Biochemist: The target is the Bet v I/Major latex protein domain-containing protein from Manihot esculenta.

Target sequence: MALSGKLETEVEVKVSADKAFGIFKGQMHQLPNIAPDIVHKAEIHEGNWETPGSIKHWNYTIDGNVLSLKEKVEKIDEENKSITFKIVDGEVLKLYKNMKVTVQVTAKNEETSFMKMIIDYEKAKEDSADPHSYLEFGTKVFQYIENHLLKA

Starting binder: MLEIIYRLIRFQAERLKRKGFIRSFKIDRSDDGVSISLKLNRNAFSEEGEALKKILYRAGDLYNRLA

Co-folded model of the target and the binder:
């Protein structure tokens, strides 16, 4: 029985890598406006939105359930357009411990990029399912971000 | 049993690719289980694409519960 695991997926988006990464780097407070049906609240509890070590509080819907979590920005790699978040509180920790989410944006050309999501996790219980619903949630957020940026 | 489930995983991933829902996939099998990585095309978010991805992920979850 494997308790530790890694899921990843990548989505092509019709926006530049700089614009796409800019959302994750400094505009995450706009997600309730960008994706209101699945992201309901975004608050900063410690630090600010652009600082490693900041703690953010989220209220969201996944599989019809309204949940909350707190995440800490663990690392920002601007050169590689990558940010890693560690989950530090929330109902999700009843199912998974040591959960980290990495988002990386890679340019395809001047107007198109790839958004990748990587989830590293350890199951809190042997019978916990793999966190596919969180991976799918993330790809929906990626689509909302694309739609938002294409309107700008 | 695990070998049959693994073949289902590969078959479903190949089907997603053949139908144009994904550009590529990577399926790593180890002592710890299986991991699945997908590079998605935009049409993967259609009703059919979502359904076929769900089948793939459920098969992966079944493999990992039994491994």

Structural biologist: All structures and binding outcomes here are predictions from modeled complexes, not measurements.

Biochemist: With L38I+Y57S, would the binder be predicted to hold the target more firmly?

Structural biologist: No, less firmly. The binder's Leu38, in its second strand, hydrogen-bonds through its backbone to target Thr9 and Glu10, while Tyr57, in its second helix, rests against target His132. The variant has no reliable pose. Serine may be too small to replace the ring, but either substitution could be responsible.

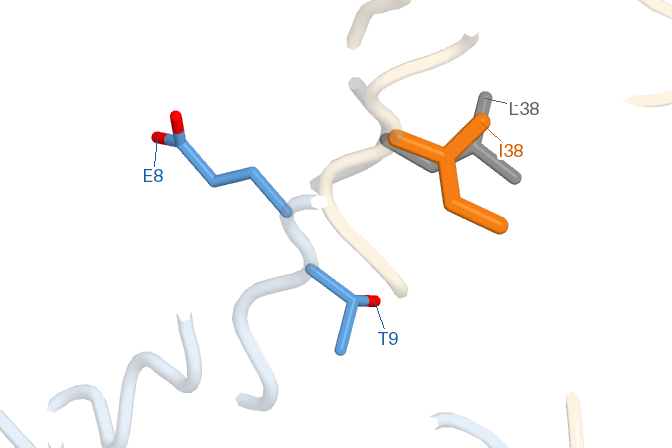
L38I is shown with target Glu8 and Thr9, with the old side chain gray, the new one orange and target residues blue. Only one of the repeated predictions is pictured each time, with dashes for its possible hydrogen bonds; the text follows the consensus of the predictions, so the two can differ.

Biochemist: Is predicted binding stronger or weaker with L40F?

Structural biologist: Weaker. The binder's Leu40 pairs backbone to backbone with target Glu10, and with phenylalanine the complex cannot be placed confidently. The larger ring may disturb that strand pairing.

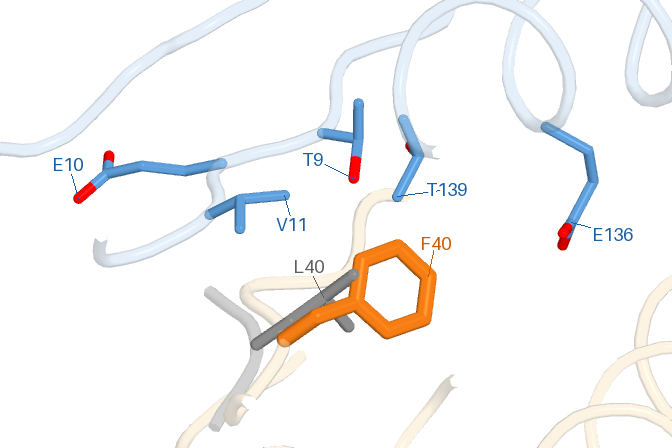
L40F is shown with target Thr9, Glu10, Val11, Glu136 and Thr139.

Biochemist: Does L40F+A67D improve modeled binding?

Structural biologist: No, it gets worse, and the pose is uncertain. The binder's terminal Ala67 has a backbone hydrogen bond to target Met1 in the baseline. Since L40F is unfavorable alone, this says little about aspartate.

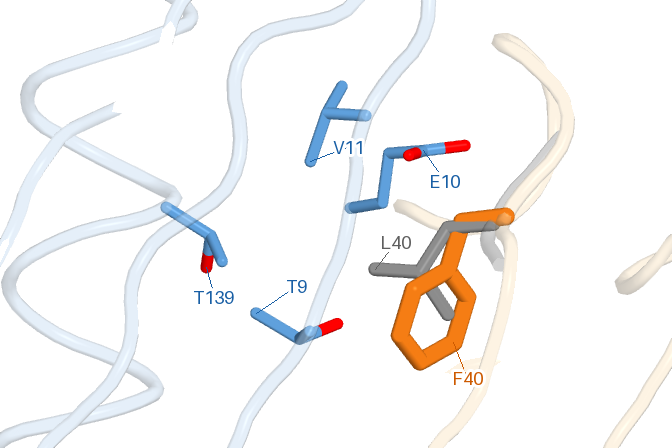
L40F, overlaid on the earlier pose, is shown with target Thr9, Glu10, Val11 and Thr139.

Biochemist: Good or bad for predicted binding: F45T+Y57M?

Structural biologist: Bad. The binder's Phe45 reaches from a loop to target Val11, Thr139 and Gln143, and Tyr57 lies against His132. Without both rings, no dependable pose emerges. Lost packing is a plausible cause, though the two effects cannot be separated.

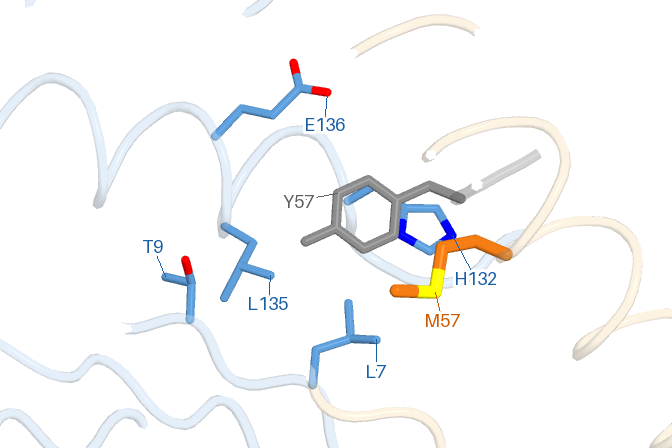
Y57M is shown with target Leu7, Thr9, His132, Leu135 and Glu136.

Biochemist: Is I36F computed to be harmful or helpful?

Structural biologist: Neither, apparently. The binder's Ile36, in the second strand, only grazes target Glu8, whereas phenylalanine packs against His132. Binder Tyr57 gains packing and a hydrogen bond with target Glu136, but binder Arg23 loses its salt bridge to Glu12. These may cancel out. The starting design remains the baseline.

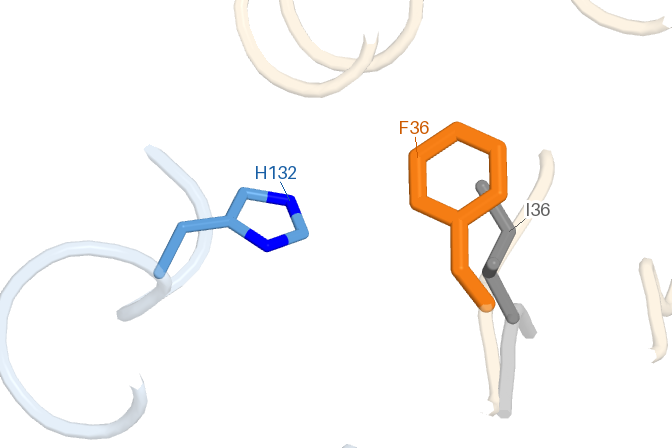
I36F is shown with target His132.

Biochemist: Is the S35D variant a stronger or weaker predicted binder than the baseline?

Structural biologist: A much stronger one. The binder's Ser35 hardly reaches target Lys6, while aspartate packs against it and hydrogen-bonds to its backbone. Binder Ile36 gains backbone pairing with target Glu8, and Tyr57 gains packing on Leu135. Better strand pairing seems to outweigh two lost salt bridges, from binder Arg23 to Glu12 and binder Lys53 to Glu136. This becomes the baseline.

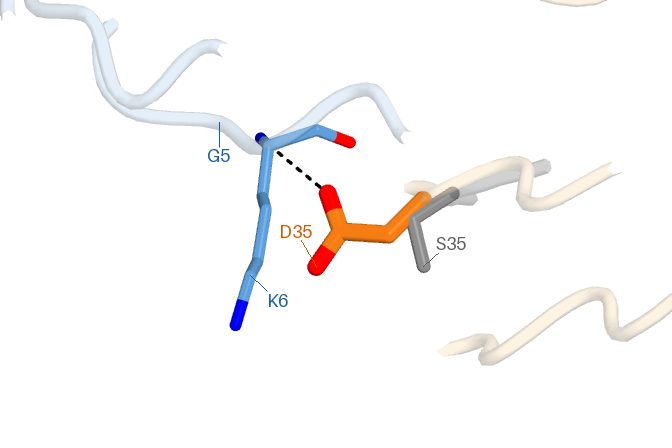
S35D is shown with target Gly5 and Lys6.

Biochemist: Would N64V be expected to tighten the hold?

Structural biologist: No, it loosens it greatly. The binder's Asn64, in the second helix, hydrogen-bonds to target Asp130 and meets Ala2 through packing and a backbone bond. Valine leaves the pose unresolved, perhaps because its side chain cannot hydrogen-bond.

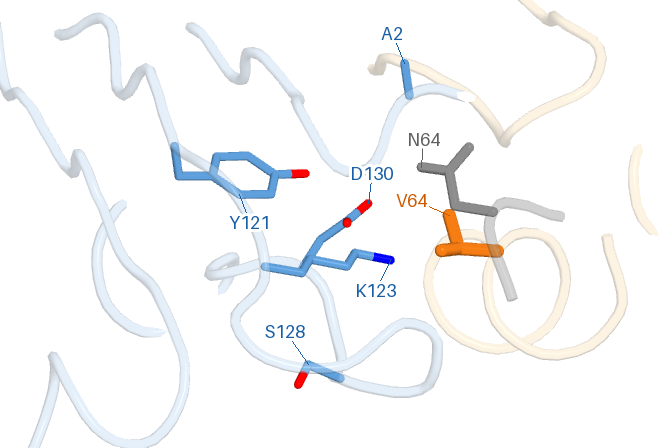
N64V is shown with target Ala2, Tyr121, Lys123, Ser128 and Asp130.

Biochemist: Stronger or weaker in the model: K54E+A67V?

Structural biologist: Stronger. The binder's Lys54, in the second helix, has no lasting target contact. Glutamate hydrogen-bonds to target His132, despite sitting near the similarly charged Glu136. Val67 keeps alanine's backbone bond to Met1. The new bond may help, but neither substitution is tested alone. Both join the baseline.

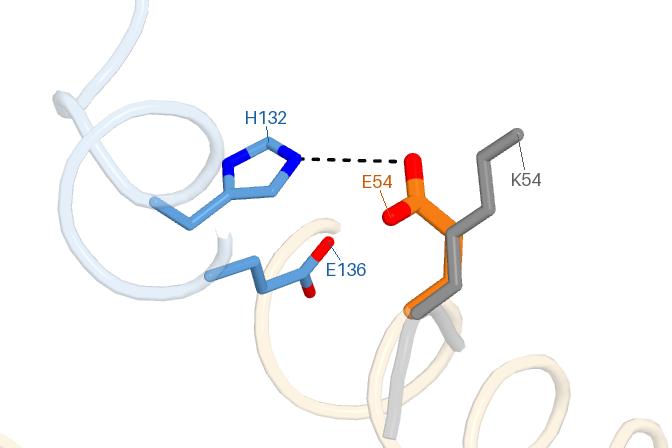
K54E is shown with target His132 and Glu136.

Biochemist: Does E54R+V67Q raise predicted binding?

Structural biologist: No, it lowers it. The binder's Arg54 trades the His132 hydrogen bond for a salt bridge with target Glu136, and Gln67 keeps the Met1 bond while adding packing on Ala2. Those contacts look favorable, so they do not readily explain the decline.

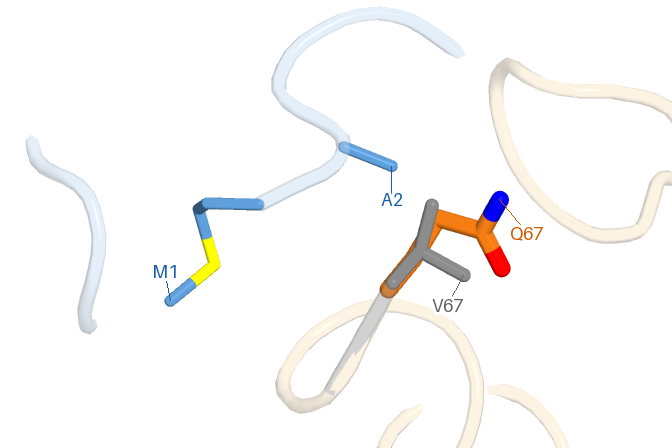
V67Q is shown with target Met1 and Ala2.

Biochemist: Is E54A+D61M good or bad for modeled binding?

Structural biologist: Very bad. In the baseline, binder Glu54 bonds to target His132. Binder Asp61, further along the helix, forms a salt bridge with Lys123 and hydrogen-bonds to the backbone of Asp130, despite their shared charge. Neither new side chain can make those polar contacts, which may be why no convincing pose appears. Their separate effects are unknown.

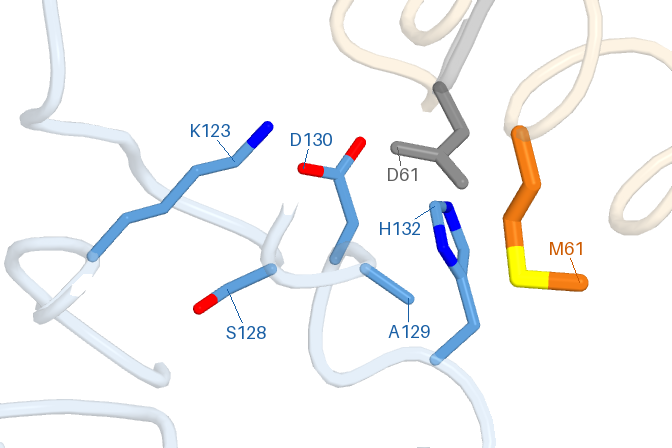
D61M is shown with target Lys123, Ser128, Ala129, Asp130 and His132.

Biochemist: Is R23D predicted to harm or help?

Structural biologist: To harm, and badly. The binder's Arg23, in the first strand, forms a salt bridge with target Glu10 and packs against Phe114. Aspartate makes no stable contact, and binder Ser37 loses its hydrogen bond to Glu8. A short, negative side chain probably suits this acidic surface poorly.

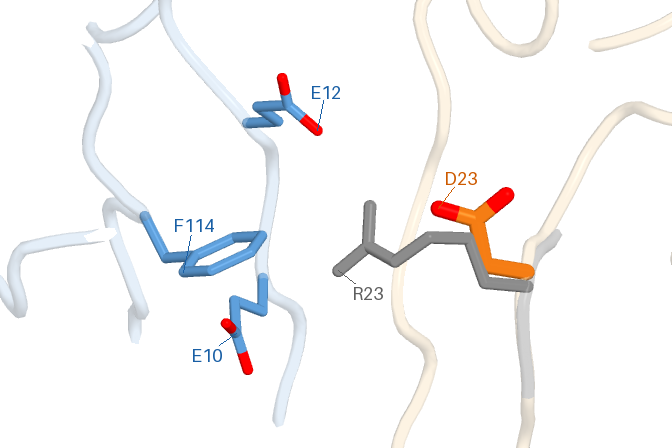
R23D is shown with target Glu10, Glu12 and Phe114.

Biochemist: Does K39M give a stronger or weaker predicted binder?

Structural biologist: A far weaker one. The binder's Lys39, in the second strand, lies against target Glu10, and with methionine the placement becomes unreliable. Methionine is similarly long but neutral, so the positive charge may matter even without a salt bridge.

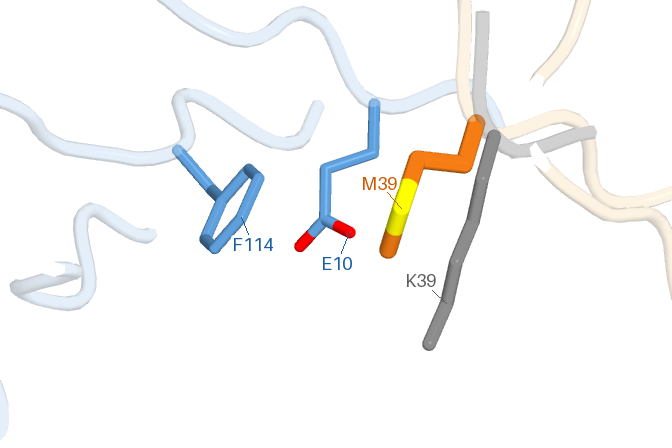
K39M is shown with target Glu10 and Phe114.

Biochemist: Would K53R+G60A make the modeled hold firmer?

Structural biologist: Yes, firmer. The binder's Lys53 has no steady target contact in the baseline, but arginine forms a salt bridge with Glu136. Ala60, like glycine, only brushes target Asp130, though it may stabilize the second helix. Binder Ile36 also gains packing on Leu7, and binder Glu50 no longer sits close to the like charge of Glu136. The credit cannot be divided, and both substitutions enter the baseline.

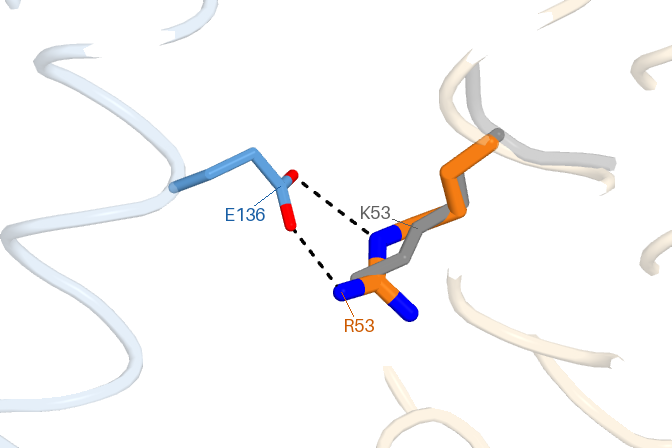
K53R is shown with target Glu136.

Biochemist: Is binding expected to be stronger or weaker with N64F?

Structural biologist: Much weaker, with no trustworthy pose. Like valine, phenylalanine cannot supply the side-chain hydrogen bond from binder Asn64 to target Asp130. Similar results with small and large hydrophobic residues suggest that polarity matters here.

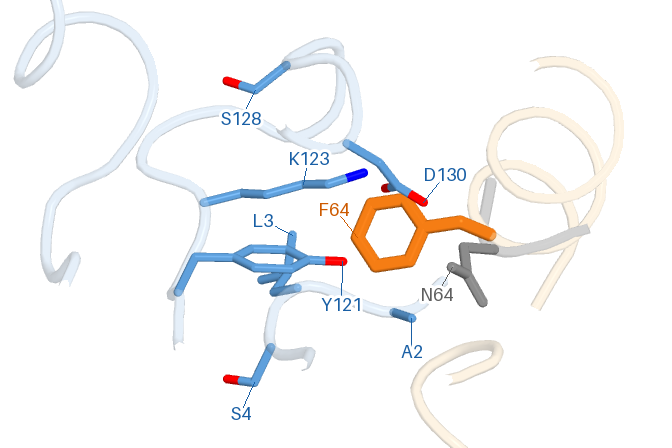
N64F, overlaid on the earlier pose, is shown with target Ala2, Leu3, Ser4, Tyr121, Lys123, Ser128 and Asp130.

Biochemist: Does D35N+F45Y improve computed binding?

Structural biologist: No, it falls sharply. The binder's Asn35 keeps aspartate's contacts with target Lys6, but Tyr45 retains only Gln143, losing Val11 and Thr139. Binder Asp61 gains packing on Ala129, while Ile36 leaves Leu7, Arg42 loses its bond to the Glu12 backbone, and Asn64 loses its backbone bond to Ala2. The added hydroxyl may fit poorly, though losing the charge at 35 could also contribute.

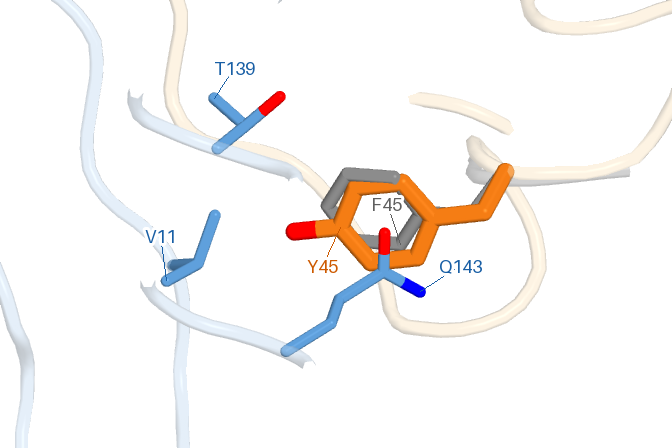
F45Y is shown with target Val11, Thr139 and Gln143.

Biochemist: Good or bad in the predictions: L40E+R53E?

Structural biologist: Very bad, and the pose is undetermined. In the baseline, binder Leu40 pairs with the backbone of target Glu10, and Arg53 bridges to Glu136. Two new negative charges near these glutamates could cause repulsion, but neither is tested alone.

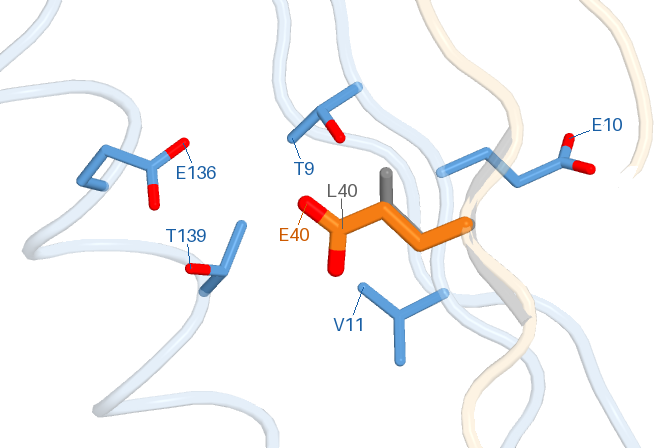
L40E, overlaid on the earlier pose, is shown with target Thr9, Glu10, Val11, Glu136 and Thr139.

Biochemist: Which design comes out best?

Structural biologist: The one carrying S35D+K53R+K54E+G60A+A67V. It is predicted to bind far better than the start, with a confidently modeled interface.

Final binder: MLEIIYRLIRFQAERLKRKGFIRSFKIDRSDDGVDISLKLNRNAFSEEGEALREILYRAADLYNRLV

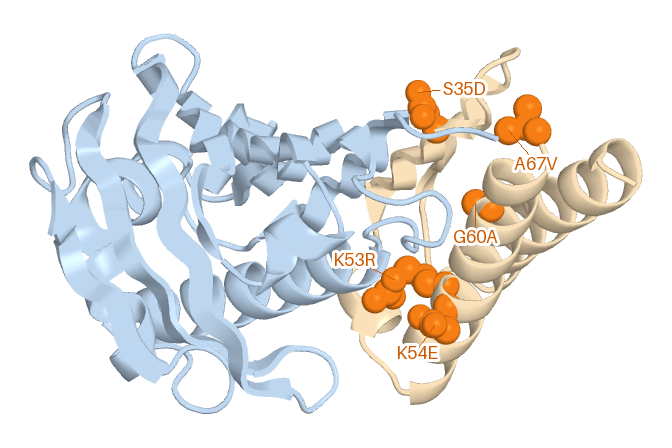
The final complex is shown with the target pale blue, the binder pale orange and side chains that differ from the start as orange spheres.

Biochemist: What does this target want from a binder?

Structural biologist: The predictions favor a strand, binder residues 35 to 40, paired along target Lys6 to Glu10, with aspartate at 35 and leucine retained at 40. They favor positive side chains facing target glutamates: binder Arg23 and Lys39 at Glu10, Arg53 at Glu136, and Arg42 at Glu146, though position 42 is never varied. Binder Phe45 packs against target Val11, Thr139 and Gln143, and Tyr57 against His132, Leu135 and Glu136, although both rings are changed only alongside other residues.

Near target Asp130, the models favor polar Asn64 and, less certainly, Asp61 on the binder, while Val67 holds the target's N-terminus. Glu54 arrives in a favorable pair but has no steady contact in the final model, so its role is unclear. The changes to avoid are removing positive charge near Glu10, putting phenylalanine at 40 or hydrophobic residues at 64, and probably adding acids at 40 and 53 or altering the ring at 45.